Client: The target is Protein MIX23 from Artemia franciscana: MPLSCDDFLEFEDNIKKLRTVDDKIIYALNTKIPTESFKAQVDATGSCKALYEELKASHKERLDSIKHCISVSAENVHRLRDKKSTDFPENTNAVKSLKKEQSKLRLLKTEANVEEILQEKTLKTYYERCRSFYKPPDSHF

The starting nanobody is: QVQLVESGGALVQPGGSLRLSCAASGFAVRDGNMRWYRQAPGKEREWVAGMLALSGSTSYEDSVKGRFTISRDDARNTVYLQMNSLKPEDTAVYYCNVLLDREYWGQGTQVTVSS

Folding the sequences together gives this model.
């Protein structure tokens, strides 16, 4: 289900809920996947494949949602700048709306950066725990 | 207590269709990462399909893409695996699995594809 871009606090809350998938996957990696001393177990290969596909789907969905809202907010900023330029400084509502949207866009860009860091962290943990059992076809290590 | 009960396994001819059900209790299916696994005699257990908690985003093993569909009925608290264009190599015991705070498994249901 697509996330609303209207209110940043609501969007942020929804992204944080979706990020709980990472917590579940890290837990599964720590509890189900054997350590280096027990590598080559058959069930570990299937488990690592399942966890990778879940991680990939969740990370794509989250990043796509953030990028979409950045695009929407950037378009709104552009539109509000055009409106401000036609109403020389007497249009206080347009100025307030522009500043609010610029702040939202800045927050969304920060969220995208945070998301990329979180994804990299989770993927690093995944690769460390699963490298002996399954190598995803689209991975770089 | 978390429980998963699979049903719907049967003997079916190649090219046929079958729908497996996984009735869940002790949790709401939308809150778990729901998965289907299968294990053929003498082979490794393999992941087949999954559905993410909350969003319901789906993923599939390459050999079943386009033929199998995982779905969720939140009102009945049940997950399904619709299997179309069945092949003899789909013969296996199919297991429902959920990732919540930890993993839980069902008992499995036998699917046999034979002429």
């Amino acid at each position: 289900m697509p996330l609303s871009c209207d209110d940043f606090l609501e969007f942020e809350d929804n992204i944080k809920k979706l990020r709980t998938v990472d917590d579940k996957i890290i837990y599964a990696l720590n509890t189900k996947i054997p350590t280096e001393s027990f590598k080559a177990q058959v069930d570990a290969t299937g488990s690592c494949k399942a966890l990778y596909e879940e991680l990939k789907a969740s990370h794509k969905e989250r990043l796509d949602s953030i990028k979409h809202c950045i695009s929407v907010s950037a378009e709104n900023v552009h539109r509000l700048r055009d409106k401000k330029s036609t109403d020389f400084p007497e249009n206080t509502n347009a100025v307030k709306s522009l500043k609010k949207e610029q702040s939202k866009l800045r927050l969304l860009k920060t969220e995208a950066n945070v998301e990329e860091i979180l994804q990299e962290k989770t993927l690093k943990t995944y690769y460390e725990r699963c490298r002996s059992f399954y190598k995803p076809p689209d991975s770089h290590f | 207590q978390v429980q998963l009960v699979e049903s719907g396994g049967a003997l079916v001819q190649p090219g046929g269709s079958l729908r497996l059900s996984c009735a869940a209790s002790g949790f709401a299916v939308r809150d778990g990462n729901m998965r289907w696994y299968r294990q053929a005699p003498g082979k490794e257990r393999e992941w087949v399909a999954g559905m993410l908690a909350l969003s319901g985003s789906t993923s599939y093993e390459d050999s079943v893409k386009g033929r199998f569909t995982i779905s969720r009925d939140d009102a009945r608290n049940t997950v399904y695996l619709q299997m179309n264009s069945l092949k003899p190599e789909d013969t296996a015991v199919y297991y429902c699995n959920v990732l919540l705070d930890r993993e839980y498994w069902g008992q499995g249901t036998q699917v046999t594809v034979s002429s």

Consultant: All the structures and binding outcomes we discuss are computed rather than measured.

Client: Numbering each chain sequentially, what does N33H/L54D/S59K do in the binder?

Consultant: N33 in CDR1 rests against target E54, while L54 and S59 in CDR2 graze target K17 and E53. Predicted affinity falls sharply, and no reliable pose emerges. Histidine may crowd target E54, but the three changes cannot be separated.

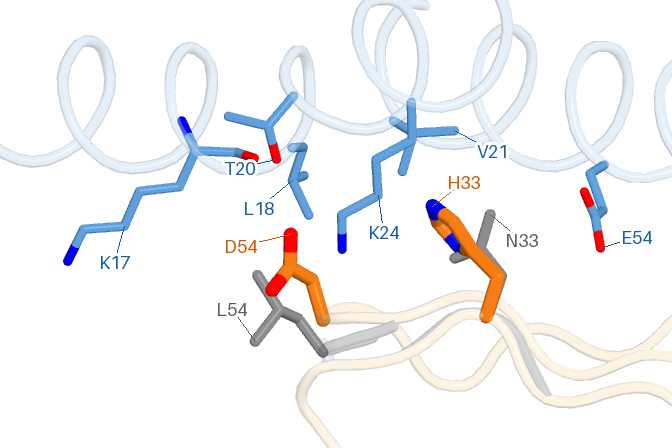
N33H/L54D near target K17, K24 and E54, with old side chains gray, new ones orange and target residues blue. Throughout, dashed lines are the polar contacts of just the one model drawn; the text follows the consensus of the predictions, so the two can differ.

Client: What about S55D?

Consultant: S55 in CDR2 hydrogen-bonds to target E61. The change is predicted to diminish binding greatly, leaving the pose uncertain. Aspartate probably repels the glutamate that serine's neutral hydroxyl suits.

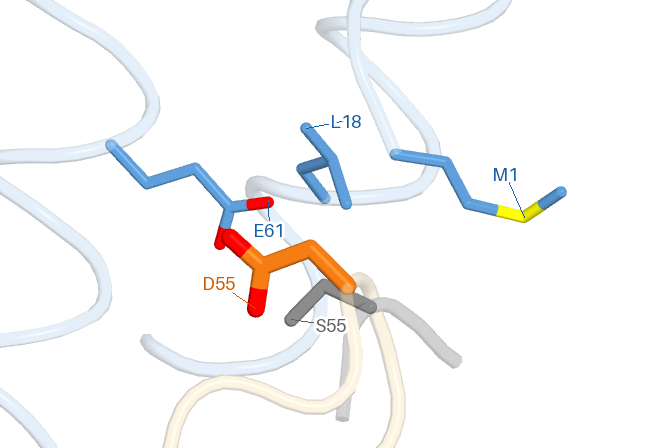
S55D beside target M1, L18 and E61.

Client: And S57R/L100N?

Consultant: S57 in CDR2 also hydrogen-bonds to target E61, and L100 in CDR3 brushes target K24. Predicted affinity increases, making this candidate the current lead. R57 lies against target E61 and forms a salt bridge with it, while N100 still only brushes target K24. Charge pairing plausibly helps, though either change could contribute.

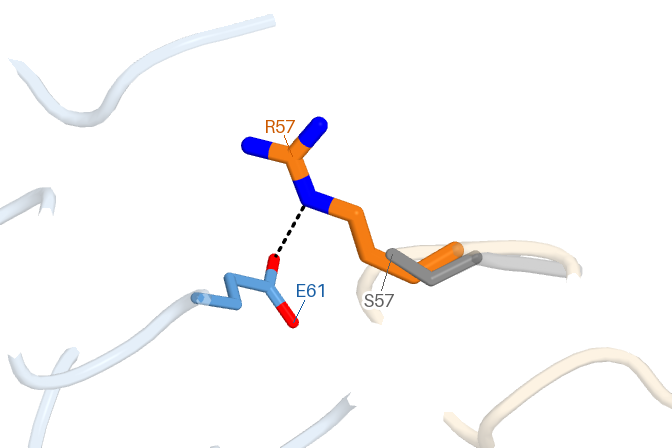
S57R beside target E61.

Client: How does R35W/L99T fare on that lead?

Consultant: R35 in CDR1 forms a salt bridge with target E54, and L99 in CDR3 sits against target K24 and A28. Predicted affinity decreases steeply, with no dependable pose. Losing the charge pair, shrinking the hydrophobic contact or both could be responsible.

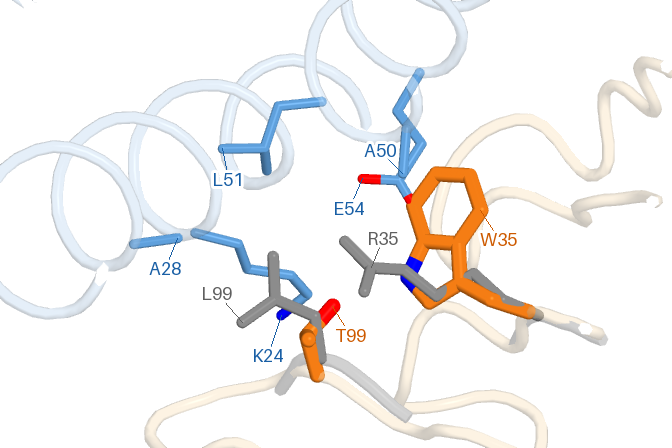
R35W/L99T among target K24, A28, L51 and E54.

Client: What happens with R57K/S59P/L99F?

Consultant: R57 pairs with target E61, S59 skims target E53, and L99 contacts target K24 and A28. There is a large fall in predicted affinity, and the binder cannot be placed reliably. Lysine keeps the charge with less reach, proline may distort the backbone, and phenylalanine may be too bulky.

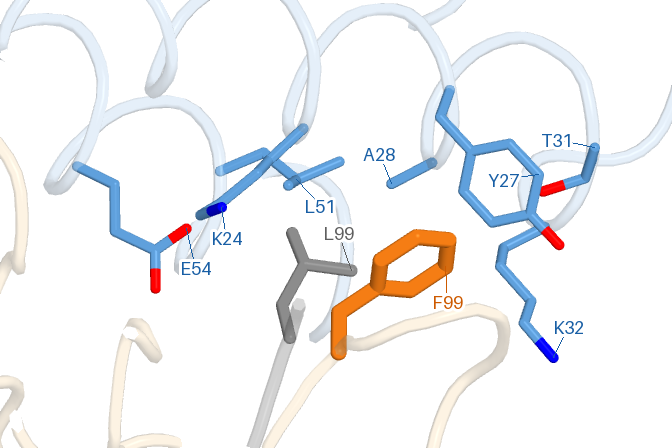
L99F near target K24, Y27, A28 and K32.

Client: And A53F/D101Y?

Consultant: A53 in CDR2 and D101 in CDR3 hardly reach target K24 and Y27, respectively. The pair is predicted to diminish binding severely. No clear pose results; perhaps one of these positions lacks room for an aromatic ring.

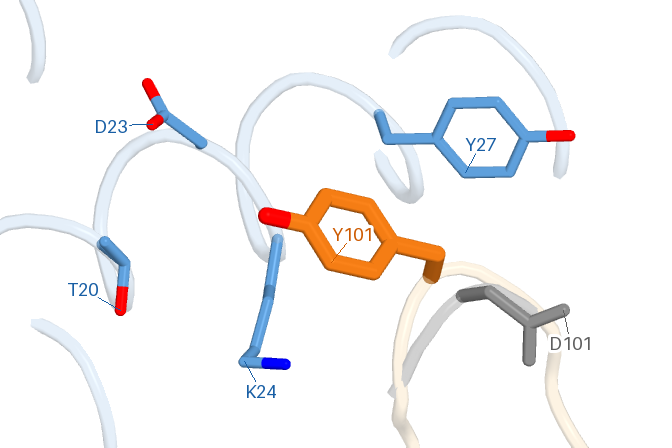
D101Y near target T20, D23, K24 and Y27.

Client: What about R57A/D101M?

Consultant: R57 has its salt bridge to target E61, whereas D101 just grazes target Y27. Predicted affinity falls far below the current lead's, without a trustworthy pose. Alanine would give up both charge and contact surface, although methionine may share the blame.

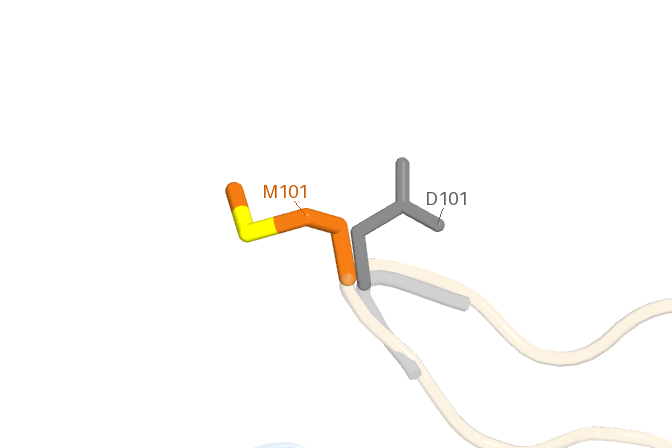
D101M, with no target residue close enough to draw.

Client: What does E103W do?

Consultant: E103 in CDR3 makes marginal contact with target K32. Predicted affinity decreases greatly, and the pose is unresolved. So faint a contact explains little, but tryptophan may be too large, or the glutamate may offer longer-range attraction to the lysine.

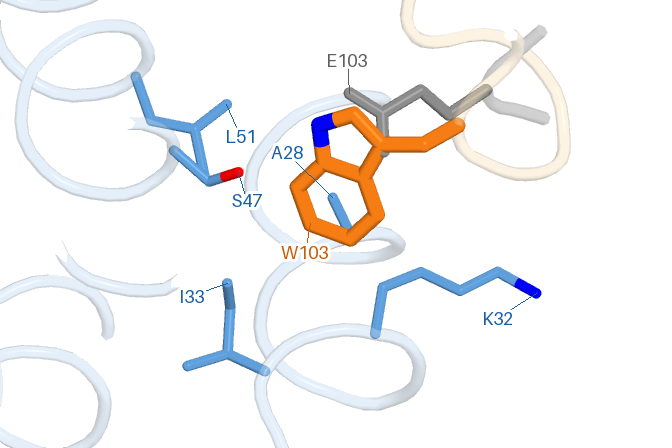
E103W near target A28, K32, I33 and L51.

Client: And D101E?

Consultant: D101 lightly touches target Y27. Predicted affinity is essentially unchanged, so the current lead stays. Glutamate touches that tyrosine just as lightly, suggesting that extra length matters little when the charge is kept.

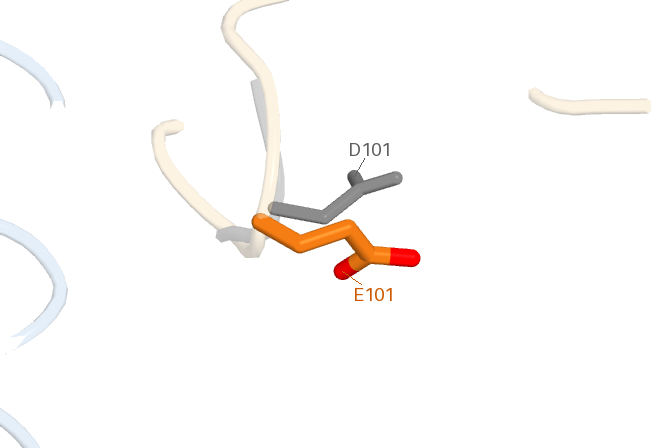
D101E, with no target residue near enough to show.

Client: How about R102G?

Consultant: In the current lead, R102 in CDR3 only skims target Y27. The change is predicted to boost binding and is carried forward. Glycine's contact is similarly faint, so contacts don't explain the gain. Removing a bulky, charged side chain may let the loop settle better.

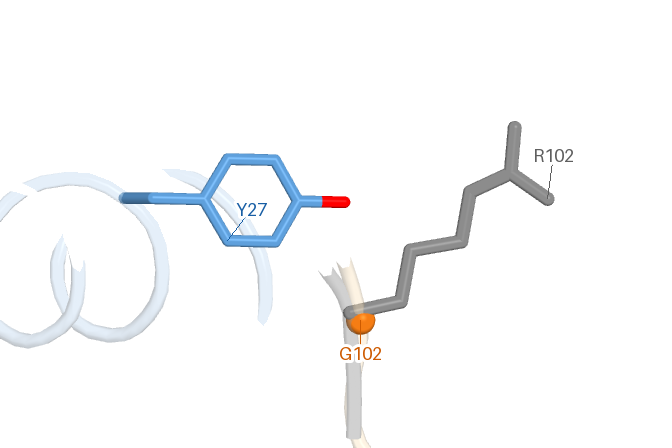
R102G beside target Y27.

Client: What comes of L52H/L99D?

Consultant: L52 in CDR2 nestles against target E54, A57 and S58, and L99 against target K24 and A28. Predicted affinity falls steeply, with no credible pose. Polar replacements probably suit one or both of these packing sites poorly.

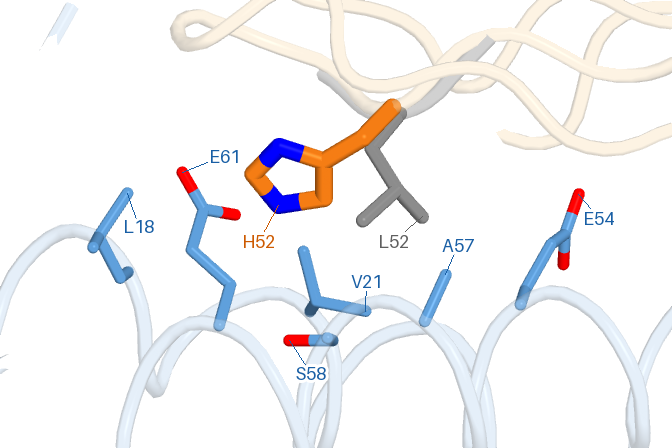
L52H among target V21, E54, A57 and S58.

Client: And S55K/D101A?

Consultant: S55 hydrogen-bonds to target E61, and D101 brushes target Y27. Predicted affinity decreases sharply. K55 now leans on target E61 and hydrogen-bonds to the backbone of target M1. A101 still brushes target Y27, and binder E103 gains contact with target K32. These additions apparently cannot offset losing serine's bond, aspartate's charge or both.

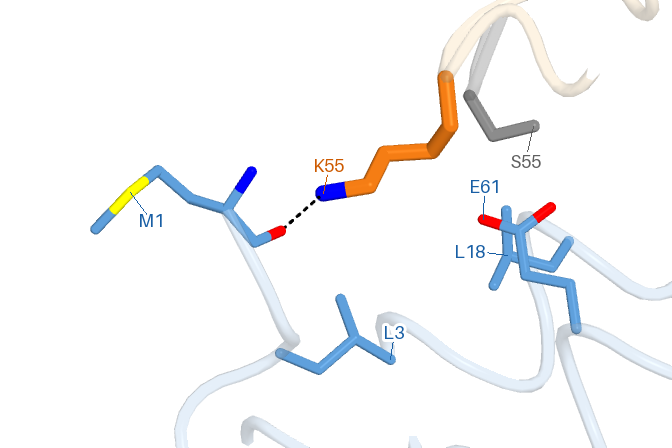
S55K near target M1, L3, L18 and E61.

Client: What about N100L?

Consultant: In the current lead, N100 hydrogen-bonds to target K24. Restoring leucine is predicted to diminish binding. It scarcely touches the lysine, and its side chain cannot accept a hydrogen bond, which likely explains the loss.

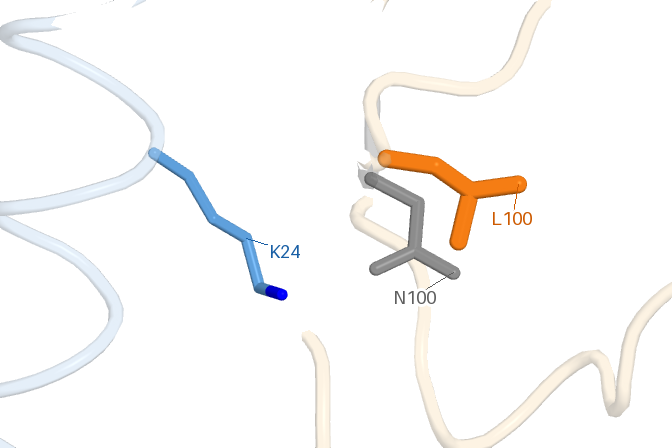
N100L beside target K24.

Client: How does V29L/M34A/R57I do?

Consultant: V29 and M34 in CDR1 have no stable target contact, while R57 rests on target A57 and E61, forming a salt bridge with the latter. Predicted affinity rises, and this candidate becomes the current lead. I57 packs against target E61, binder L99 adds contact with target Y27, and L29 and A34 stay off the interface. The salt bridge thus seems dispensable here, though the gain could come from isoleucine or from internal adjustments.

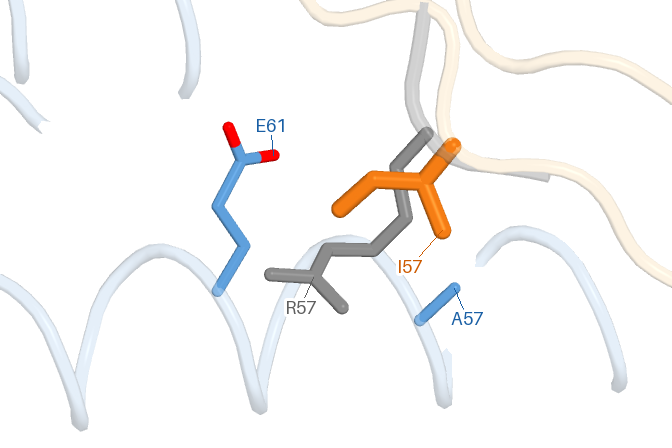
R57I beside target A57 and E61.

Client: And N100D?

Consultant: N100 still hydrogen-bonds to target K24. Predicted affinity holds about level, and the current lead keeps asparagine. Aspartate forms a salt bridge with that lysine, but the cost of shedding water may cancel the added attraction.

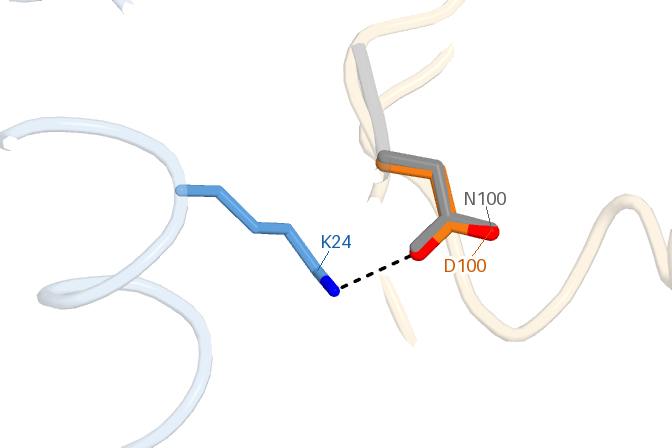
N100D beside target K24.

Client: What does R35K/L99K do?

Consultant: R35 pairs with target E54, and L99 now lies against target K24, Y27 and A28. Predicted affinity falls heavily, and no convincing pose remains. Lysine may not reproduce arginine's geometry at 35, and at 99 it could repel target K24.

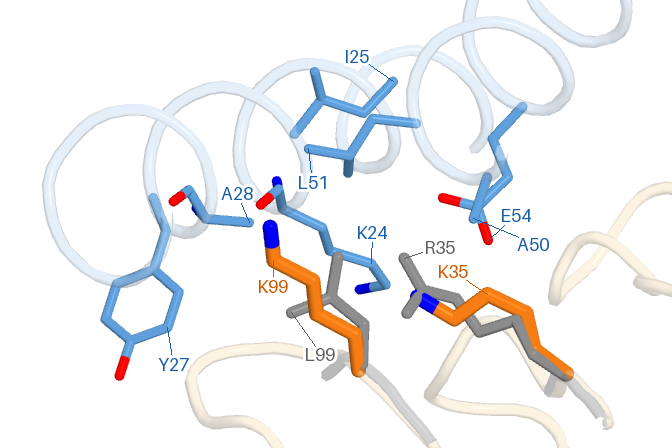
R35K/L99K among target K24, Y27, A28 and E54.

Client: How about L54G/N100L?

Consultant: L54 now rests against target K17, and N100 hydrogen-bonds to target K24. Together, the changes are predicted to diminish binding greatly. The pose shifts, neither position keeps a stable contact, and binder L99 loses target Y27. N100L alone costs less on an earlier lead, suggesting that removing L54 adds to the damage.

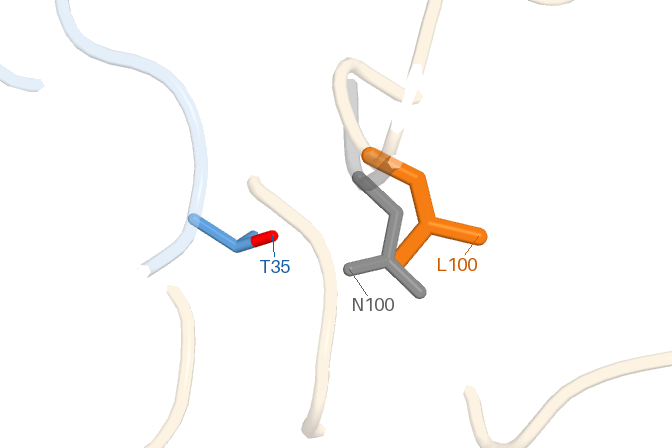
N100L with target T35, the old binder overlaid on the new pose.

Client: And D31Y/G32L/R35H?

Consultant: In CDR1, D31 makes a backbone hydrogen bond to target K24, G32 grazes that lysine, and R35 pairs with target E54. Predicted affinity decreases drastically, leaving no reliable pose. Histidine is probably too short and too seldom charged to keep the salt bridge, while the other changes may crowd the loop.

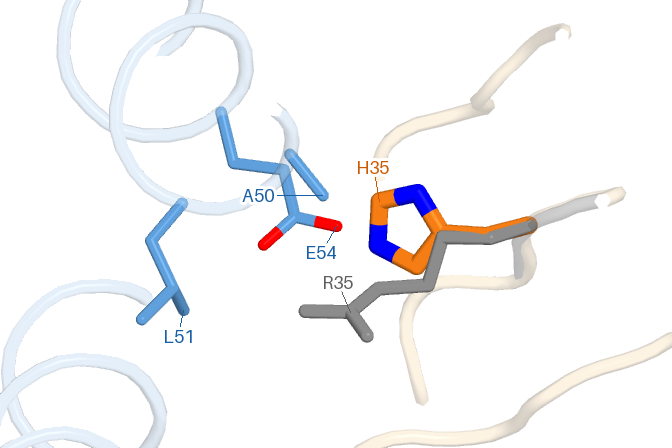
R35H near target A50, L51 and E54.

Client: Which candidate is best overall?

Consultant: The one carrying V29L/M34A/S57I/L100N/R102G relative to the start: QVQLVESGGALVQPGGSLRLSCAASGFALRDGNARWYRQAPGKEREWVAGMLALSGITSYEDSVKGRFTISRDDARNTVYLQMNSLKPEDTAVYYCNVLNDGEYWGQGTQVTVSS

Its predicted affinity is far higher than the starting nanobody's, and its interface is modelled with confidence.

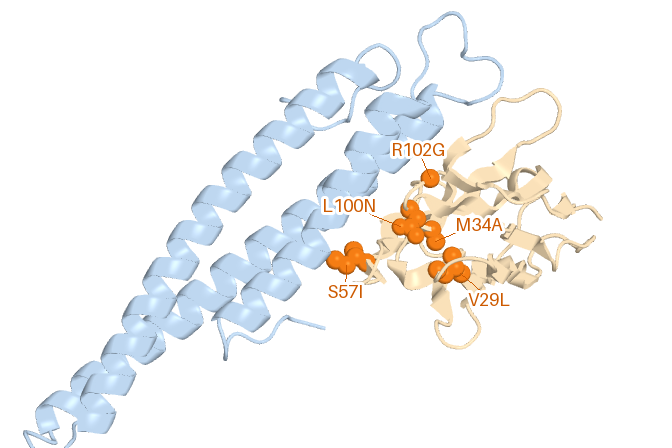
The final complex, target pale blue and binder pale orange, with side chains that differ from the start as orange spheres.

Client: What does this target want from a binder?

Consultant: The predictions favor polar partners for the charges on its helices. Binder R35 and N33 engage target E54, and the small, neutral S55 bonds to target E61. Target K24 takes a backbone hydrogen bond with binder D31 and pairs with asparagine or aspartate at 100.

They also favor aliphatic packing: binder L52 against target V21, E54, A57 and S58, L54 against target K17, I57 against target E61, and L99 against target K24, Y27 and A28. Glycine is preferred to arginine at binder 102. In the binder's framework, Y37 meets target G46, W47 covers target K49, A50 and E53, and the binder's own E61 pairs with target K49, though no candidate tests these.

The predictions argue against an acid at binder 55, leucine at 100 and tryptophan at 103. Replacing binder R35, L52, L54 or L99 also looks risky, although that evidence comes only from combined changes.